Antibody recognition of an Acinetobacter DUF6036 domain-containing protein

Target sequence: MTIYSNSPITIAILKLFQELENYILKNHKNLPHGAVKAFIFGGCAFHIHTNARGSNDIDAEIQAIQQLKKHDIVLFLENNDVEYLDDNNLETNLEFDRSFNTSLASVDPDYPERAIPLVANSIVEVYLVSGLDLAISKLARLSDRDIEDIKELYLNGKFSLEAFKKSANNAEMYYATPEQLHSNIQYIVSILSELRG

Starting antibody Fv: VH: EVQLVESGGGLVQPGGSLRLSCEASEITLSEGKSNWVRQAPGKGLEWVSIISPVGFTYYADSVKGRFTISRDNSKNTMYLQMNSLRAEDTAVYYCARGEQIGFLEFWGQGTLVTVSS VL: QSVLTQPPSVSAAPGQKVTISCSGSSSNIERKLVSWYQQLPGTAPKLLIYDDDKRASGIPDRFSGSKSGTSATLGITGLQTGDEADYYCGTRERGSRGVVFGGGTKLTVL

A model of the two together, with the target as the first chain:
């Protein structure tokens, strides 16, 4: 199994986006499938790929057709968290975090082509970014945890070093400060080369 | 019209216990977020506790471990069990209901709790 | 862990306009929807404004809400002596499950 789509956190994410669809349909008519697309990044995406640690935040890129106001969608998501029992049977919640933004993150612009559908053929579609694109998204900040997450994704076979180099270079070309990203790319490539994975 | 009616307030000694009730009419408490909010004499509003539609409970740090919120759906009533009461718990306690956290659409008239030796 | 700051008091004459500010942060007012409550002397609070700028049912249009960045504002026009009350802003803090209230503003109509 390549992803953990039935975990409590995954079910909670999908519940939030179902609530968003219900909200949108109350206020709009005649919307096409994919009128809103959410691409899940961050700790939630890491959990779905690895079944590792939980997360309290939903980091997602939201795309919406022009008929819809993205600002209103983000406000809805940030004000309608979802409750769930975590793997330790503790009551917790999951909140959307608008601070995540692909225009400020390191991303390969082709990431949607590799994304894994979690909800398809609906007004609100939900996608999990690939393990490759998740790893690329961590390059700009590259905290100690980001480094460990990239290593874990690589060791779990989520991407090849060759694919990583290609997508990292694409991300660098579109990043606001490419020189800063370049140093982080070289550092991660050296680490991953030593893992032989 | 929607009504929330609190009861159970009164005078109690420090270390004592008291149970507040909030009975709702024309609104189903289990379909939204039900809150206790208190106001000490001459002071501002302070959120105390919330129970979600699914029954998850949360508390302000100042009351955590001492107060327990609960709901009886068959009576459309929520409760606040207050234990180990302190002088600083003296306040009017309001029942308040909203569909979202941070949005309190309906309020009761409050019940006074006085903690004094 | 943020504090919503309101002026302790404001005053204005009947028929005039007043604004009441509520200052917060990026973890509350900027990201979360703001509500406003009126508390007349000796009574329970009453919802005036929700979702930043929407009037609650039965609230006259001389009450208005707005938000810019980390600050929210309640506007009251055509002041009446019956508007003399305490006013509270409220919102959610990210990561919190309850309402965070401002300290309240006493409106005096002179």
């Amino acid at each position: 199994m390549t992803i953990y789509s039935n975990s409590p956190i995954t079910i909670a994410i999908l519940k939030l986006f179902q609530e968003l669809e219900n909200y949108i349909l109350k206020n709009h008519k005649n919307l096409p499938h994919g009128a809103v697309k959410a691409f899940i990044f961050g700790g939630c995406a890491f959990h779905i790929h690895t079944n590792a640690r939980g997360s309290n935040d939903i980091d997602a890129e939201i795309q919406a057709i022009q008929q819809l106001k993205k600002h209103d969608i983000v406000l809805f998501l940030e004000n309608n968290d979802v409750e769930y029992l975590d793997d330790n049977n503790l009551e917790t919640n999951l909140e959307f975090d608008r601070s995540f933004n692909t225009s400020l993150a390191s991303v390969d612009p082709d990431y949607p082509e590799r994304a894994i559908p979690l909800v398809a053929n609906s007004i609100v579609e939900v996608y999990l970014v690939s393990g490759l694109d998740l790893a690329i998204s961590k390059l700009a900040r590259l905290s100690d945890r980001d480094i460990e997450d990239i290593k874990e994704l690589y060791l779990n076979g989520k991407f090849s070093l060759e694919a990583f180099k290609k997508s990292a270079n694409n991300a660098e070309m579109y990043y606001a400060t490419p020189e800063q990203l370049h140093s982080n790319i070289q550092y991660i490539v050296s680490i991953l080369s030593e893992l032989r994975g | 019209e929607v009504q929330l009616v609190e009861s159970g307030g009164g005078l109690v000694q420090p270390g004592g216990s008291l149970r507040l009730s909030c009975e709702a009419s024309e609104i189903t408490l289990s379909e939204g977020k039900s809150n206790w909010v208190r106001q000490a004499p001459g002071k501002g509003l302070e959120w105390v506790s919330i129970i979600s539609p699914v029954g998850f409970t949360y508390y302000a740090d100042s009351v955590k471990g001492r107060f327990t919120i609960s709901r009886d759906n068959s009576k459309n009533t929520m409760y606040l069990q207050m234990n180990s009461l302190r002088a600083e718990d003296t306040a009017v306690y309001y029942c308040a209901r909203g569909e979202q956290i941070g949005f309190l659409e309906f309020w009761g008239q409050g019940t006074l709790v006085t903690v004094s030796s | 862990q943020s504090v919503l700051t309101q002026p302790p008091s404001v005053s204005a004459a009947p028929g005039q306009k007043v604004t009441i500010s509520c200052s917060g942060s990026s973890s509350n007012i900027e990201r979360k929807l703001v509500s406003w409550y009126q508390q007349l002397p000796g009574t329970a609070p009453k919802l005036l404004i929700y979702d930043d700028d929407k009037r609650a049912s039965g609230i006259p249009d001389r009450f208005s809400g707005s938000k810019s960045g980390t600050s929210a504002t309640l506007g009251i026009t055509g002041l009446q002596t019956g508007d003399e009350a305490d006013y509270y802003c409220g919102t959610r803090e990210r990561g919190s499950r309850g309402v965070v209230f401002g300290g309240g503003t006493k409106l005096t109509v002179l």

The site combines a helical stretch around Leu75, Glu78 and Asn79, strands carrying Glu83 to Leu85 and Glu91 to Asn93, and loops bearing Asp57, Asn80, Asp81 and Glu95 to Ser99. It is largely acidic, although it includes Lys15 and Arg98. In the starting design, CDR-H2 lies against the strands, while CDR-L1 and CDR-L3 mainly face the helix and loops.

Antibody residues carry the prefix H: or L: and are numbered sequentially along each chain; unprefixed residues belong to the target. All structures and binding effects described here are computed, and none is measured. Each mutant is made from, and compared with, the running best.

Mutant 1. With L:R31A, predicted affinity falls, and the starting design remains the running best. In CDR-L1, L:Arg31 forms a salt bridge with Asp97 and packs against Glu78 and Arg98, despite sharing the latter's charge. Alanine has neither the reach nor the charge for this role, which probably explains the loss, but the mutant cannot be placed reliably on the target.

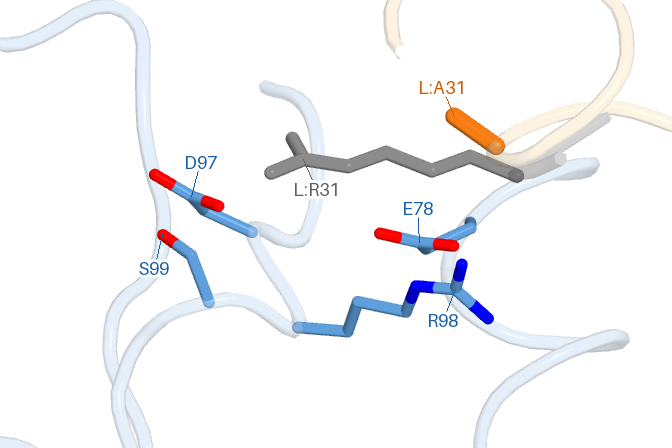
L:R31A is overlaid on the earlier pose near Glu78, Asp97 and Arg98, with the old side chain gray, the new one orange and target residues blue. Each close-up shows one of several predicted models, with close polar atoms joined by dashes; the description keeps to bonds found in a majority of the models.

Mutant 2. L:E30G also lowers predicted affinity and is dropped. L:Glu30, in CDR-L1, hydrogen-bonds to Arg98 through its backbone. Glycine could in principle do the same, so that contact does not explain the result. Added flexibility may unsettle the loop, though the mutant's binding mode is too uncertain to tell.

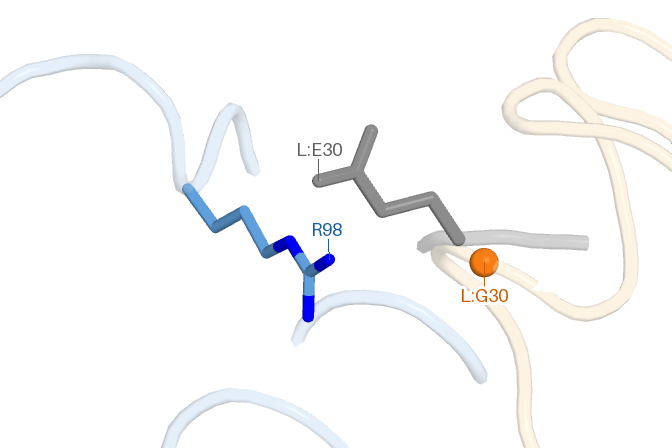
L:E30G is shown beside Arg98.

Mutant 3. Predicted affinity rises with H:I101K, which becomes the running best. This CDR-H3 position is peripheral: isoleucine only grazes Asp81, and lysine only grazes Asn79 and Asn80. New hydrogen bonds appear elsewhere, from H:Tyr58 to Glu83 and from the L:Arg31 backbone to Asn79. The benefit seems indirect, perhaps reflecting a positive charge near an acidic surface or a small shift in how the antibody sits.

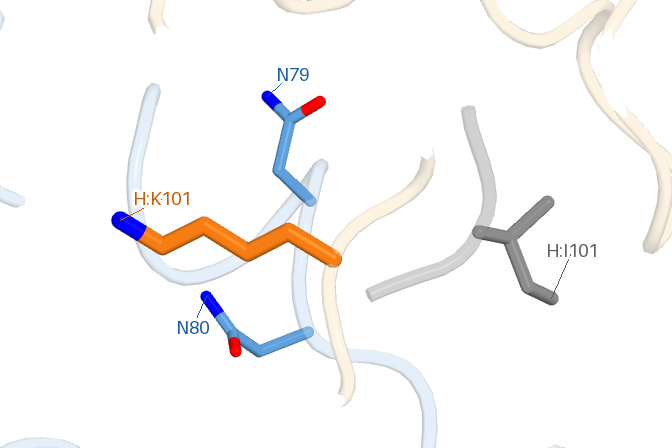
H:I101K is shown near Asn79 and Asn80, with the earlier antibody overlaid on the new pose.

Mutant 4. H:T57H raises predicted affinity and is carried forward. In CDR-H2, H:Thr57 bonds to Glu91 through its backbone alone. Histidine keeps that hydrogen bond and adds one from its side chain. The imidazole ring reaches farther than a threonine hydroxyl and can donate to a carboxylate, a likely source of the gain.

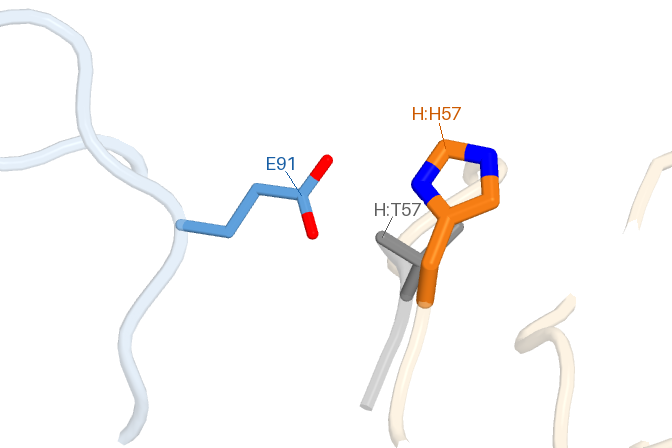
H:T57H is shown with Glu91.

Mutant 5. On introducing L:L33Y, predicted affinity rises, giving a new running best. Like leucine, the tyrosine in CDR-L1 packs against Leu75 and Asn79 and makes a backbone hydrogen bond to Asn79. Nearby, L:Arg31 gains a salt bridge with Glu78. The broader ring may cover the helix more fully and help position the loop.

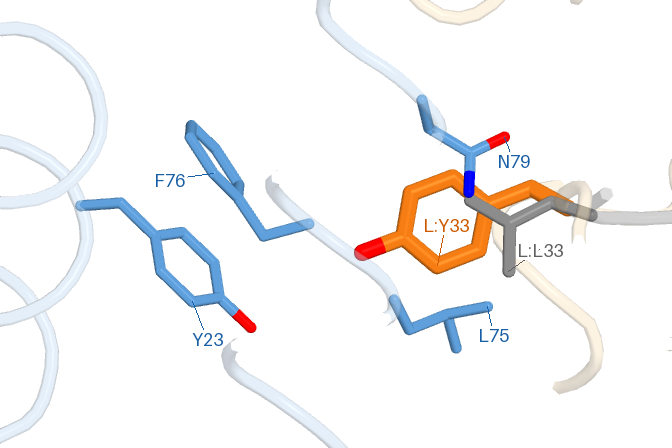
L:L33Y is shown with Tyr23, Leu75, Phe76 and Asn79.

Mutant 6. L:R31K brings a large fall in predicted affinity and is discarded. Lysine retains the packing against Glu78 and Arg98 and the backbone bond to Asn79, but loses arginine's salt bridges with Glu78 and Asp97. Taken with the alanine mutant, this suggests that the position needs the length and broad guanidinium group of arginine to span these acids. Conserving the charge is not enough.

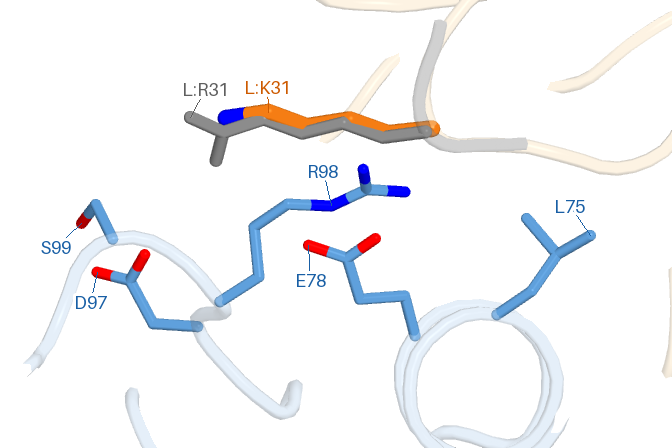
L:R31K is shown among Leu75, Glu78, Asp97 and Arg98.

Mutant 7. Predicted affinity is essentially unchanged by H:K33F, and the running best stands. H:Lys33, in CDR-H1, forms a salt bridge with Asp81, whereas phenylalanine makes no persistent contact. H:Lys101 now pairs with Asp81, and L:Arg94 loses a hydrogen bond to the Glu95 backbone. One lysine apparently stands in for the other, which may be why removing a salt bridge costs so little.

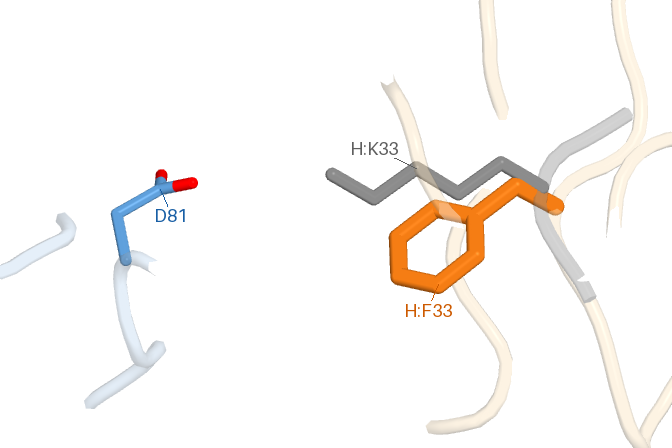
H:K33F is shown near Asp81.

Mutant 8. For H:F56T/L:Y33P/L:G95L, predicted affinity falls steeply, and none of the mutations is kept. Threonine removes the CDR-H2 ring that packs against Glu83, Tyr84, Leu85 and Glu91. Proline replaces the tyrosine on the helix and lacks a backbone NH for hydrogen bonding. Leucine adds bulk in CDR-L3 where the L:Gly95 backbone bonds to Glu95. Each could be harmful, but their effects cannot be separated, and the modelled complex is unreliable.

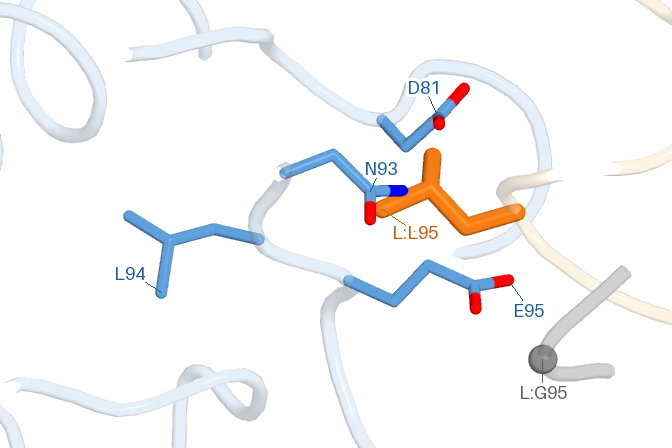
L:G95L is overlaid on the earlier pose near Asp81, Asn93, Leu94 and Glu95.

Mutant 9. H:S52K causes a large drop in predicted affinity, leaving the running best in place. The small hydroxyl of H:Ser52, in CDR-H2, hydrogen-bonds to Glu83. Lysine complements that acid in charge but may be too long for so close an approach. Crowding remains an inference, since no dependable binding mode emerges.

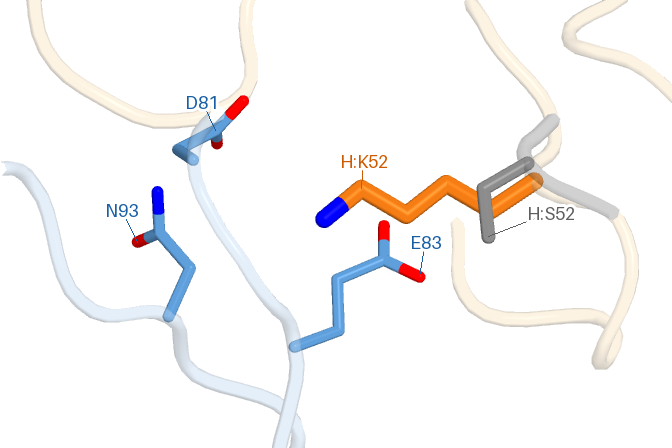
H:S52K is overlaid on the earlier pose near Asp81, Glu83 and Asn93.

Mutant 10. Predicted affinity falls sharply with H:F56K/L:Y33H/L:R97N, and the set is rejected. H:Phe56 again gives up its ring against the strands, and a smaller, more polar ring replaces L:Tyr33 beside Leu75. In CDR-L3, neutral asparagine cannot reproduce the salt bridges of L:Arg97 with Asp81 and Glu95, and may not reach its other partner, Asn93. The mutant's placement is uncertain, and no single mutation can be blamed.

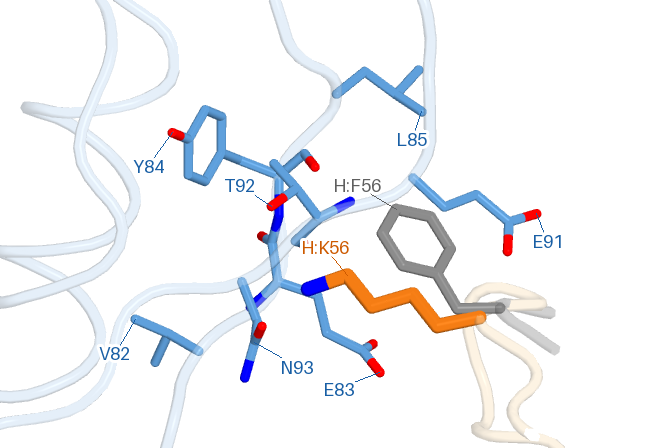
H:F56K is overlaid on the earlier pose near Glu83, Tyr84, Leu85 and Glu91.

Mutant 11. L:R92E lowers predicted affinity and is not retained. In CDR-L3, L:Arg92 forms salt bridges with Asp81 and Glu95, while glutamate holds no lasting contact. L:Lys32 also loses its salt bridge with Glu95, and L:Arg94 its bond to that residue's backbone. Removing this positive charge appears to loosen the surrounding network as well.

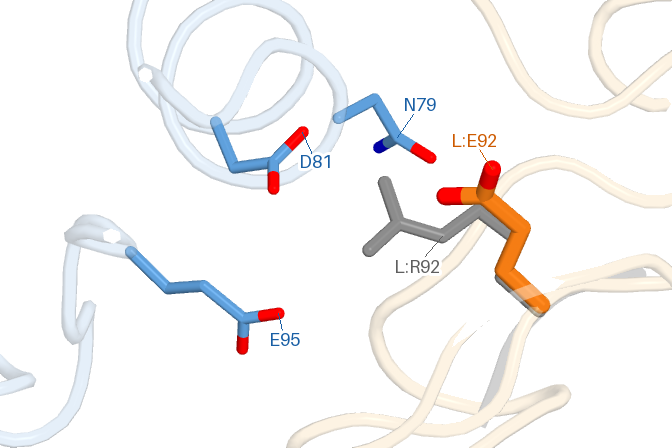
L:R92E is shown with Asn79, Asp81 and Glu95.

Mutant 12. With H:K33F/H:V54N/H:E99D, predicted affinity rises, and all three mutations enter the running best. H:Asn54, in CDR-H2, hydrogen-bonds to Glu83, which valine only brushed. H:Phe33 gives up the Asp81 salt bridge and lies at the fringe of Glu83, while neither acid at H:99 in CDR-H3 makes a stable contact. Elsewhere, H:Gln100 gains a hydrogen bond to Asn80 and L:Arg94 a salt bridge with Asp97, although L:Arg92 loses its bridge with Glu95 and L:Arg94 its bond to the Glu95 backbone. H:K33F was neutral alone, and the new amide is a plausible contributor, but the gain can be assigned only to the combination.

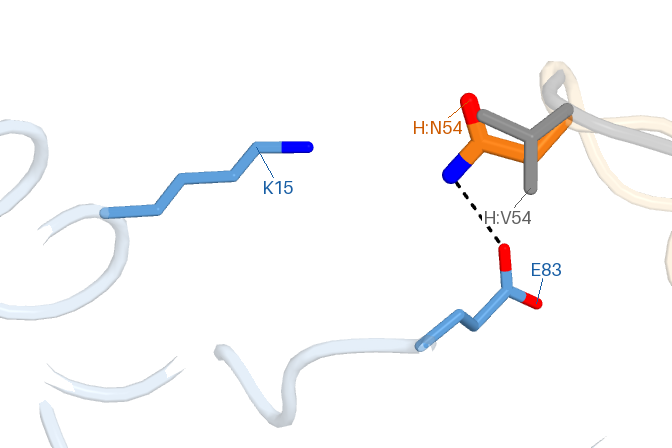
H:V54N is shown with Lys15 and Glu83.

Mutant 13. H:K101R leaves predicted affinity about level, so lysine stays. Lysine just reaches Asn79, and arginine makes similarly glancing contact with Asn79 and Asn80. Their equivalence fits a general benefit from positive charge at this edge of CDR-H3, with little demand on shape.

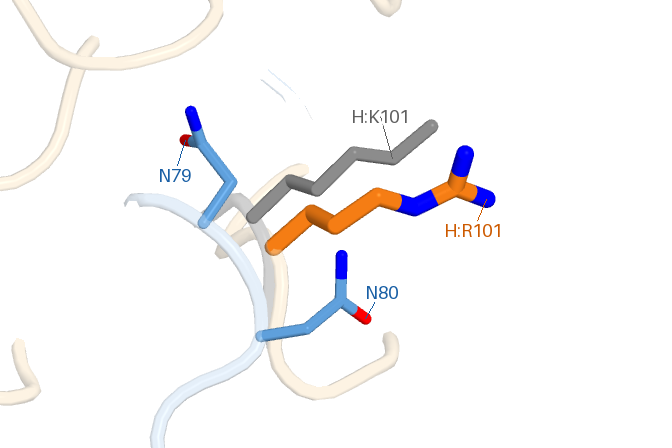
H:K101R is shown near Asn79 and Asn80.

Mutant 14. Predicted affinity falls by a wide margin with L:R92N, which is set aside. The shorter, neutral asparagine cannot replace the salt bridge from L:Arg92 to Asp81, and the mutant has no well-defined position on the target. Since both an acid and an amide fare worse here, loss of the arginine is a likelier common cause than charge repulsion.

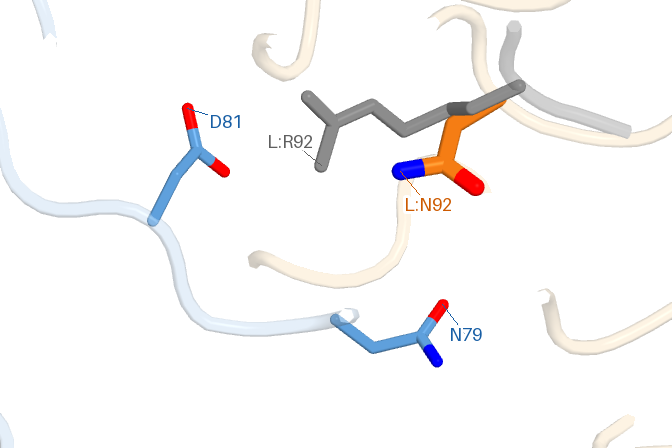
L:R92N is overlaid on the earlier pose near Asn79 and Asp81.

The best design overall is mutant 12, which differs from the start by H:K33F/H:V54N/H:T57H/H:E99D/H:I101K/L:L33Y. Its predicted affinity is far higher than that of the starting design, and its interface is modelled with confidence.

Final antibody Fv: VH: EVQLVESGGGLVQPGGSLRLSCEASEITLSEGFSNWVRQAPGKGLEWVSIISPNGFHYYADSVKGRFTISRDNSKNTMYLQMNSLRAEDTAVYYCARGDQKGFLEFWGQGTLVTVSS VL: QSVLTQPPSVSAAPGQKVTISCSGSSSNIERKYVSWYQQLPGTAPKLLIYDDDKRASGIPDRFSGSKSGTSATLGITGLQTGDEADYYCGTRERGSRGVVFGGGTKLTVL

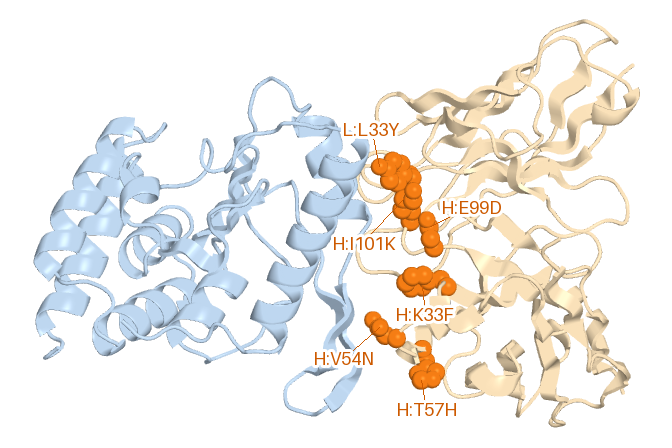
The final complex is shown with the target pale blue, the antibody pale orange and the side chains that differ from the start as orange spheres.

For this target, the predictions favor well-placed positive side chains on the light chain. Arginine is preferred at L:31, spanning Glu78 and Asp97, and at L:92, facing Asp81. L:Lys32, L:Arg94 and L:Arg97 extend this network across Asp57, Asp81, Glu95 and Asp97, though none is tested alone. Tyrosine at L:33 suits the helix at Leu75 and Asn79.

On the heavy chain, the predictions favor hydrogen-bond donors toward the strands: a small serine at H:52, joined by H:Asn54 and H:Tyr58 around Glu83, and histidine at H:57 for Glu91. H:Phe56 supplies the packing there, and H:Gln100 bonds to Asn80. Either lysine or arginine serves at H:101, and H:33 can do without its charge.

The predictions argue against replacing the arginines at L:31 and L:92, against glycine at L:30, and against lysine at H:52, however acidic its surroundings. They also suggest keeping H:Phe56, L:Tyr33, L:Gly95 and L:Arg97, although the evidence against replacing these comes only from combined mutations.